The starting design is a nanobody, numbered sequentially along its chain, modelled against a CinA family protein from Gammaproteobacteria.

Target sequence: MQDIARNVVKNAINCKVNLSVAESCTGGLISKLITDIPGSSNCFSQGLVTYSDDAKTKLLGINTEDLLRFGAVSEFTAKKMAERVAKINNSDFSLAVTGIAGPTGGTVEKPVGTVWIAWGVKIQDKFALESELFVFSGDRNEIRNQSAIMALLGINERIKISKSV

Starting nanobody: QVQLQESGGGLVQAGGSLRLSCAVSGIIFSRAVLYWYRQAPGKQRELVAIILNKRNTYYADSAKGRFTISRDNTKNTVYLQMDNLKPEDTAVYYCNALYDDDEYWGQGTQVTVSS

Here is the predicted structure of the unmutated complex.
Amino acid sequence: MQDIARNVVKNAINCKVNLSVAESCTGGLISKLITDIPGSSNCFSQGLVTYSDDAKTKLLGINTEDLLRFGAVSEFTAKKMAERVAKINNSDFSLAVTGIAGPTGGTVEKPVGTVWIAWGVKIQDKFALESELFVFSGDRNEIRNQSAIMALLGINERIKISKSV
Amino acid sequence: QVQLQESGGGLVQAGGSLRLSCAVSGIIFSRAVLYWYRQAPGKQRELVAIILNKRNTYYADSAKGRFTISRDNTKNTVYLQMDNLKPEDTAVYYCNALYDDDEYWGQGTQVTVSS
């Protein structure tokens, strides 16, 4: 995990871009992995832990009716979290993670290990959102670690693509 | 004690294939995230592939379409099948396991691809 976070920070600093993170099921793990890297303050100033639906509304401004309609663990909510955290921090890149780390909280349709990850990218005057659904195996910590790995890999790929343009 | 032992490296001609193996002991292997990294002379260590479980894999751009990561939980072994090898693939290849919030490294195996 540390090598992945180091590459994110290095590429973000080299490209002179700012990152923002919104975390639910990962509980601040991604923000910790980023801030463990010396010099990360040059590309990262804010990670928000929006662990409850109320926190998603109060901190990110996500509409309560939309949370009830789509659920906290959904493509809509992950994309909205990534959009909102980037707007609040005026970031070039963002990521958001929302999911079911367990051991409880799963359903037949959204079993334990269901995680939505979203990435936001500022391209010229627009902000583009992409997302991916994962179903990770393992216990609570293992699901959170896998979520952090894929979120960091995804933001790093997007930083690298922007650099080549 | 946790131990990772890579094998299957060696000298191969360009266009050839190698299969790297990493035997892991001292952990519950089925719960580990397994990585392959490589480091060429004078370069930084780079990620090659990750296997989270049977269905969740990631490949670096340099590896996509040519390399395949797999795991055998009955043998506690992770594999890297490397096809259509190029001189640029010459490196020391490292196995890494993430288990119980700790990362463990193998000693590495040399892969040399001749033109």

Every structure and outcome here is computed, and none is measured.

The nanobody lies across a mostly helical face of the target. In CDR1, R31 forms salt bridges with the target's D139 and E142. In CDR2, I50 and Y58 rest against L153, while L52 meets F136, Q146 and M150. In CDR3, L98 and E103 reach the target's M1, and D101 hydrogen-bonds to N141 and N145. Framework residues Q44 and R45 engage the target's K10 and D3, while D61 sits near the like-charged E157.

Substitutions are always in the nanobody. Each candidate is built on the baseline, the best design so far, and compared with it.

## Candidate 1: Y58W

Q: Y58, in CDR2, lies against the target's L153 and hydrogen-bonds to E157. What does Y58W do?

A: It comes out ahead in the prediction and becomes the baseline. W58 keeps the L153 contact but loses the hydrogen bond. Elsewhere, the binder's L47 now meets the target's I4, and its K54 meets S137. The broader ring probably covers this nonpolar stretch of helix well enough to outweigh the lost bond.

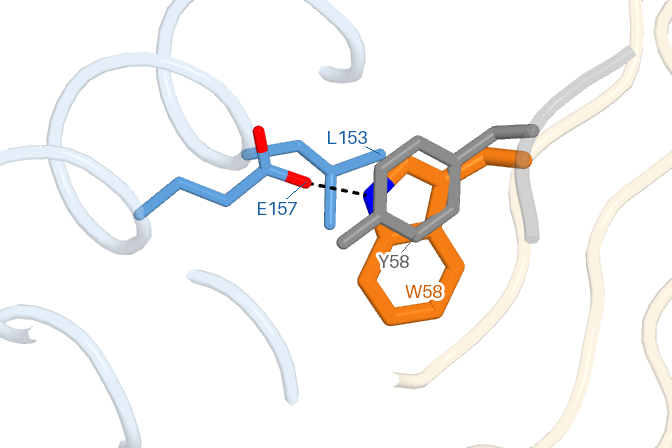
Y58W beside the target's L153 and E157, with the old side chain gray, the new one orange and target residues blue. Here and below, any dashes link polar atoms that lie close in one sampled model; the text goes by what most predictions agree on, which may be fewer bonds.

## Candidate 2: L52Y

Q: L52, in CDR2, nestles among the target's F136, Q146 and M150. How does L52Y fare?

A: It falls far behind in the prediction, and the nanobody can no longer be placed reliably. A rigid ring with a hydroxyl tip may not fit the largely nonpolar space that leucine fills.

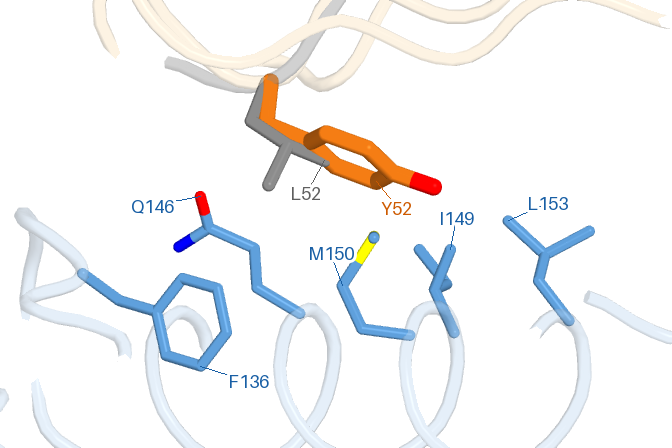
L52Y laid onto the baseline's pose, near the target's F136, Q146, M150 and L153.

## Candidate 3: I50Q

Q: I50, in CDR2, only grazes the target's I4, I149 and L153 in the baseline. What follows from I50Q?

A: The substitution is predicted to be very harmful, leaving the binding position uncertain. Those neighbours are all hydrophobic, so the likely cost is burying an amide with no hydrogen-bond partner. Even a light contact can be selective about chemistry.

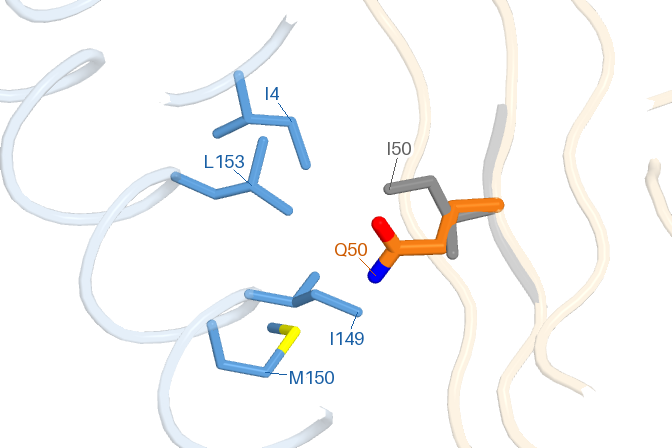
I50Q laid onto the baseline's pose, near the target's I4, I149, M150 and L153.

## Candidate 4: L52F and E103Y

Q: L52 contacts the target's F136, Q146 and M150, and E103 in CDR3 hydrogen-bonds to the backbone of M1. What happens with L52F and E103Y together?

A: The modelled interaction gets much weaker, and no dependable arrangement emerges. Phenylalanine might crowd the leucine site, and tyrosine might fail to replace the carboxylate's bond, but this pair cannot separate the two effects.

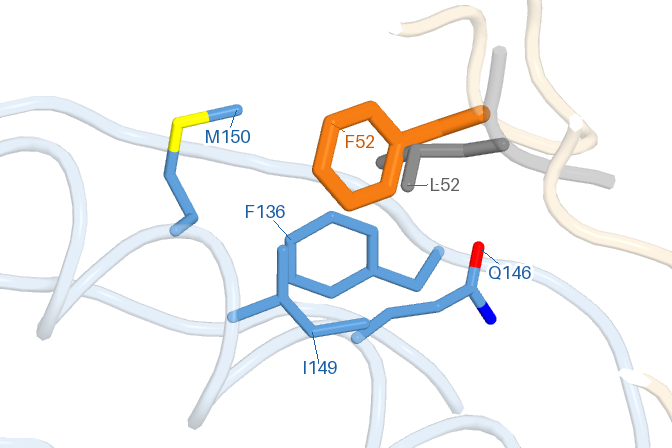
L52F with the target's F136, Q146, I149 and M150.

## Candidate 5: L98S

Q: L98, in CDR3, leans on the target's M1. What is the effect of L98S?

A: This candidate comes out behind in the prediction. S98 makes no lasting contact with the target, and the binder's L47 loses I4, although the backbone of N53 gains a hydrogen bond to the target's Q146. Serine is probably too small and polar to replace leucine against methionine.

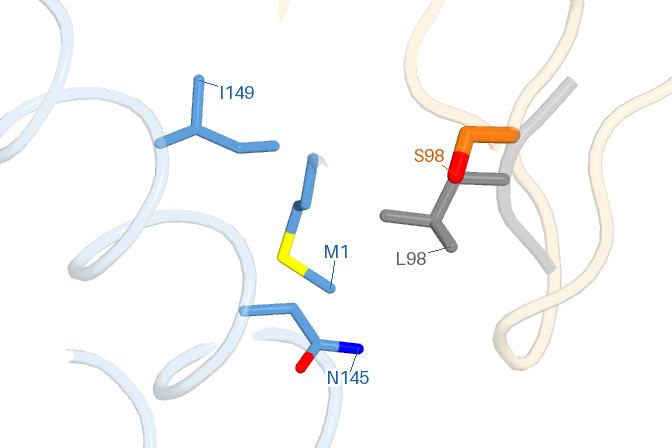
L98S with the target's M1, N145 and I149.

## Candidate 6: V33F

Q: V33, in CDR1, sits against the target's Q146. How does V33F compare?

A: It lands far behind in the prediction, with no trustworthy placement on the target. Valine is short and already reaches the helix, so a phenyl ring plausibly holds the surfaces apart.

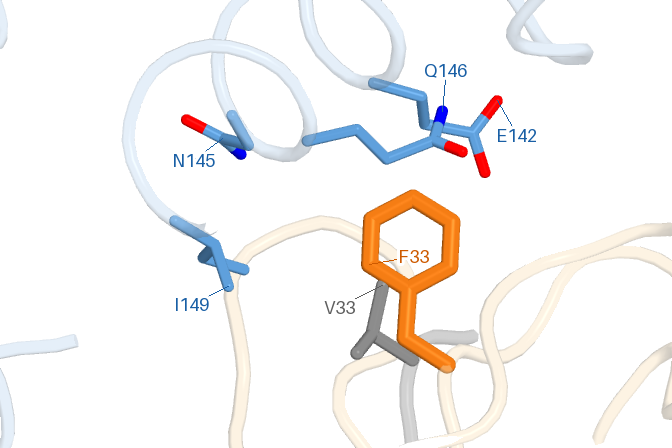
V33F with the target's E142, N145, Q146 and I149.

## Candidate 7: R31H

Q: R31, in CDR1, forms salt bridges with the target's D139 and E142 and also lies along E142. What does R31H change?

A: The modelled interaction gets weaker. H31 touches G138 and E142 and hydrogen-bonds to E142, but the salt bridges are gone. The binder's V33 gains the target's I149, while N53 and K54 lose their contacts with S137. Histidine, shorter and mostly neutral, probably complements this acidic patch less well than arginine.

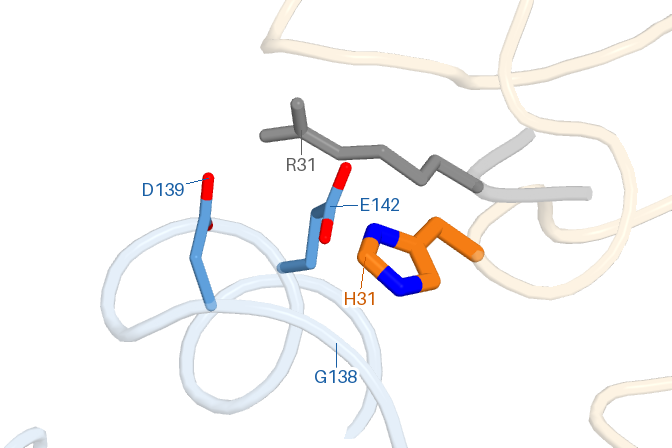
R31H with the target's G138, D139 and E142.

## Candidate 8: E103W

Q: E103 hydrogen-bonds to the backbone of the target's M1. What comes of E103W by itself?

A: It is predicted to be very harmful, and the model finds no convincing way to seat the nanobody. Tryptophan cannot accept a hydrogen bond as glutamate does, and its bulk may crowd the start of the target chain. Either problem could also apply to the earlier E103Y.

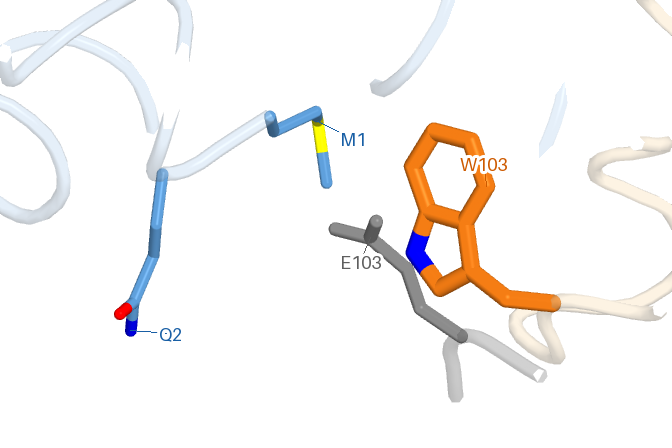
E103W with the target's M1 and Q2.

## Candidate 9: L52F and L98Y

Q: L52 meets the target's F136, Q146 and M150, while L98 meets M1. How do L52F and L98Y perform together?

A: The pair comes out far behind in the prediction, and its orientation on the target is unresolved. Crowding at position 52 would agree with L52Y, but L52F again has a companion, so neither substitution can be singled out.

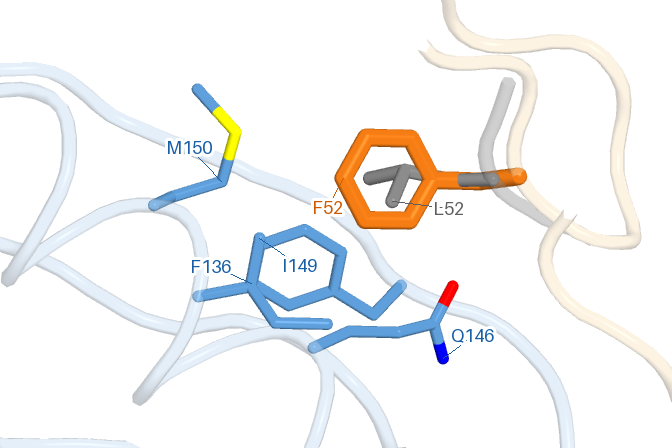
L52F near the target's F136, Q146, I149 and M150.

## Candidate 10: L52P

Q: L52P puts a smaller residue where leucine touches the target's F136, Q146 and M150. What is the result?

A: The modelled interaction gets much weaker, again without a reliable placement. Proline has less reach and may distort the CDR2 backbone. Together with the aromatic variants, this suggests that the site needs leucine's particular size and shape.

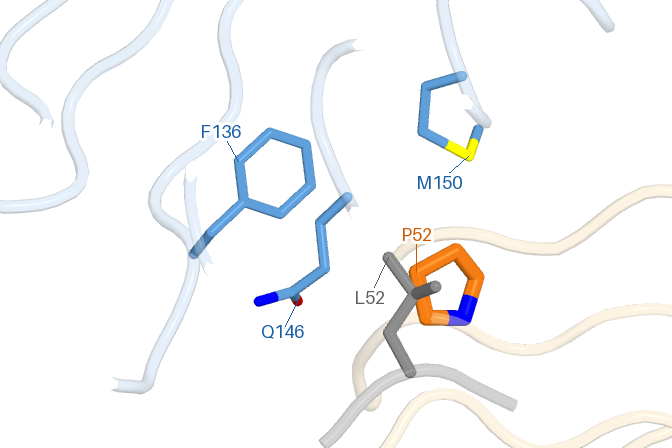
L52P with the target's F136, Q146 and M150.

## Candidate 11: I50V and K54E

Q: In CDR2, I50 brushes the target's I4, I149 and L153, while K54 hydrogen-bonds to the backbone of V135 and rests on S137. What do I50V and K54E do together?

A: They come out ahead in the prediction and join Y58W in the baseline. V50 just reaches L153, and E54 holds no consistent contact. The binder's V33 gains the target's I149 and W58 gains E157, while N53 loses its bond to the backbone of S137. Valine, unlike glutamine, keeps position 50 nonpolar and may let its neighbours settle closer. Neither substitution is tested alone, so the credit belongs to the pair.

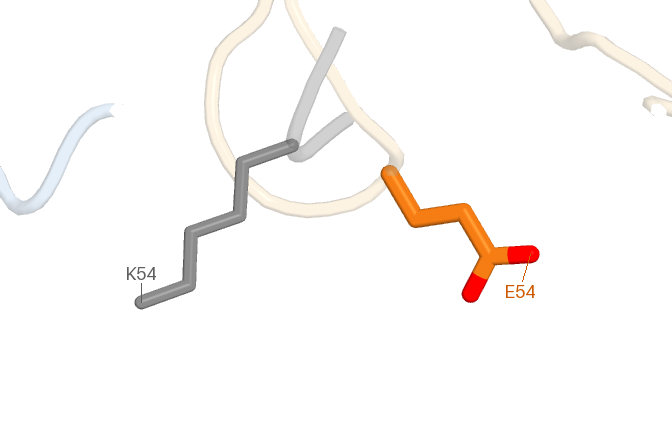
K54E, with the old binder laid onto the new pose and no target residue close enough to draw.

## Candidate 12: D101Y

Q: D101, in CDR3, hydrogen-bonds to the target's N141 and N145. How does D101Y turn out?

A: It is predicted to be very harmful. Y101 lies against both asparagines and keeps a hydrogen bond to N141, but loses the one to N145. A compact carboxylate apparently suits these neighbouring amides much better than a large ring.

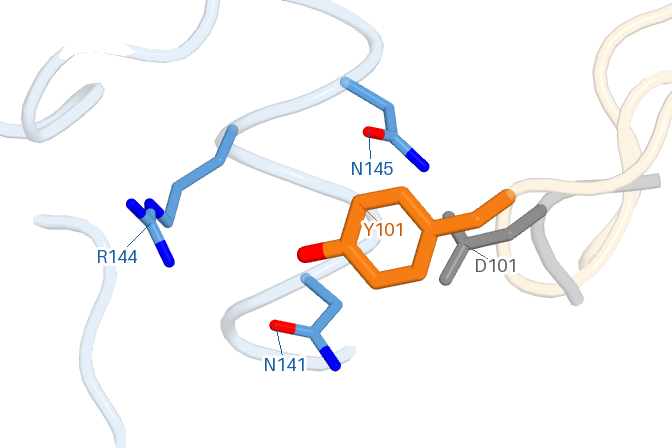
D101Y with the target's N141, R144 and N145.

## Candidate 13: Y99W

Q: Y99, in CDR3, has no persistent contact with the target. What does Y99W bring?

A: The modelled interaction gets stronger, and Y99W is carried into the baseline. W99 has no persistent contact either, but the binder's N53 regains its bond to the backbone of the target's S137, and E54 now touches S137. Tryptophan may act indirectly by shaping the loops, though the contacts do not establish a cause.

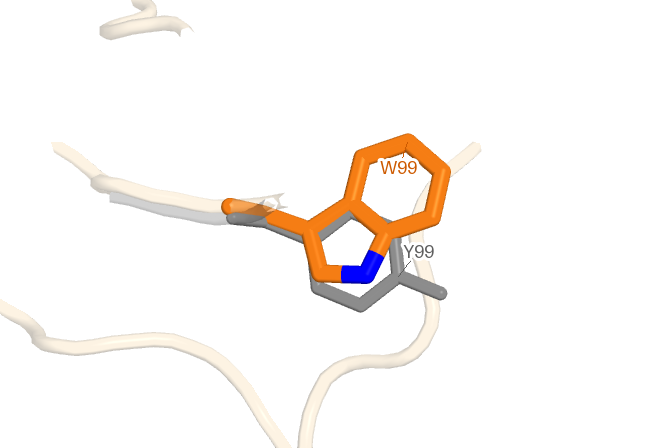
Y99W, with no target residue close enough to draw.

## Candidate 14: D100N and D102E

Q: Neither D100 nor D102, both in CDR3, regularly touches the target. What follows from D100N and D102E?

A: The pair is predicted to be harmless but brings no clear gain, so the baseline stays. Both new residues also stay off the target. The binder's N53 loses its hydrogen bonds to the target's S137, and E54 loses its contact there, suggesting that these interactions are not decisive.

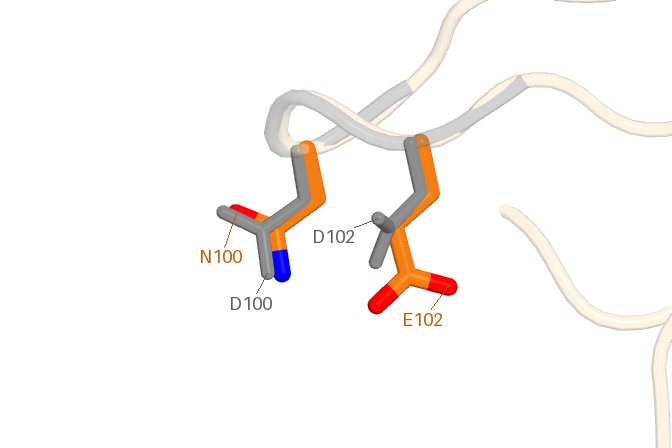
D100N and D102E, with no target residue close enough to draw.

## Candidate 15: L98F

Q: L98 rests on the target's M1. How does L98F fare?

A: It comes out behind in the prediction. F98 keeps M1 and also reaches N145, while the binder's N53 loses its bond to the backbone of S137. The added contact does not explain the decline. Since serine also falls behind and tyrosine appears only in a pair that trails badly, a medium-sized aliphatic side chain seems to fit best.

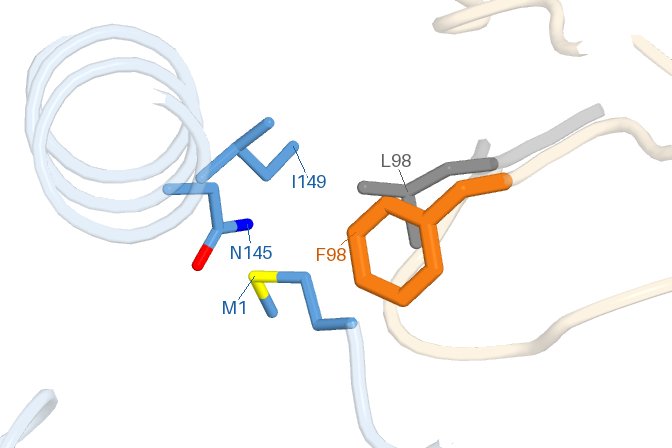
L98F with the target's M1, N145 and I149.

## Candidate 16: R55V and D102E

Q: R55 in CDR2 and D102 in CDR3 have no stable target contacts. What do R55V and D102E change?

A: The prediction is about level with the baseline, which is kept. Neither new residue engages the target, and the binder's E54 loses S137. These positions probably tolerate the substitutions because they lie outside the contact surface.

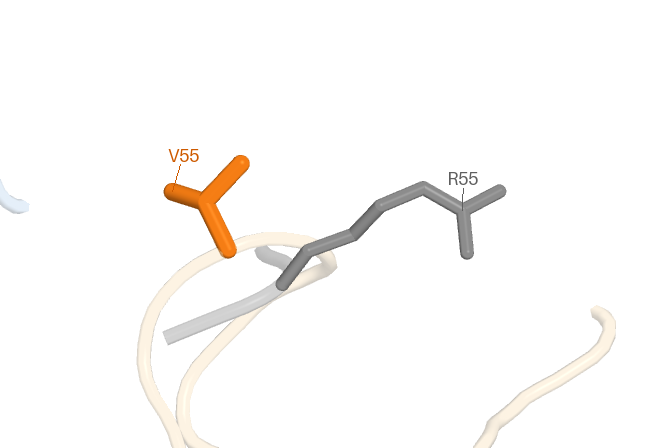
R55V, with no target residue close enough to draw.

## The best design

The best design is candidate 13, carrying I50V, K54E, Y58W and Y99W. It comes out far ahead of the start in the prediction, and its interface is modelled with confidence. W58 now spans the target's M150, L153 and E157 and hydrogen-bonds to E157.

Best design sequence: QVQLQESGGGLVQAGGSLRLSCAVSGIIFSRAVLYWYRQAPGKQRELVAVILNERNTWYADSAKGRFTISRDNTKNTVYLQMDNLKPEDTAVYYCNALWDDDEYWGQGTQVTVSS

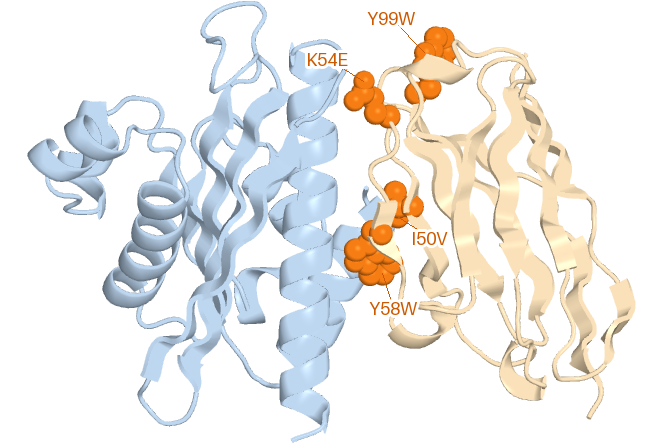
The whole final complex, with the target pale blue, the binder pale orange and side chains that differ from the start as orange spheres.

## What this target wants

The predictions favor a closely fitted nonpolar centre. That means leucine at binder position 52 against the target's F136, Q146 and M150, tryptophan at 58 over L153, and leucine at 98 against M1. Small hydrophobic side chains suit positions 33 and 50, near the target's I149 and L153. Tryptophan at 99 is also favored, apparently indirectly, while glutamate at 54 is supported only alongside V50.

Around that centre, the predictions favor charged partners: R31 for the target's D139 and E142, D101 for N141 and N145, and E103 for the backbone of M1. The framework contacts of Q44 with K10 and R45 with D3 are present in both the starting and best designs, but remain untested. Positions 55, 100 and 102 tolerate the substitutions tried.

The predictions argue against large aromatic rings at 33, 52, 98, 101 and 103, proline at 52, glutamine at 50, serine at 98, and giving up the positive charge at 31.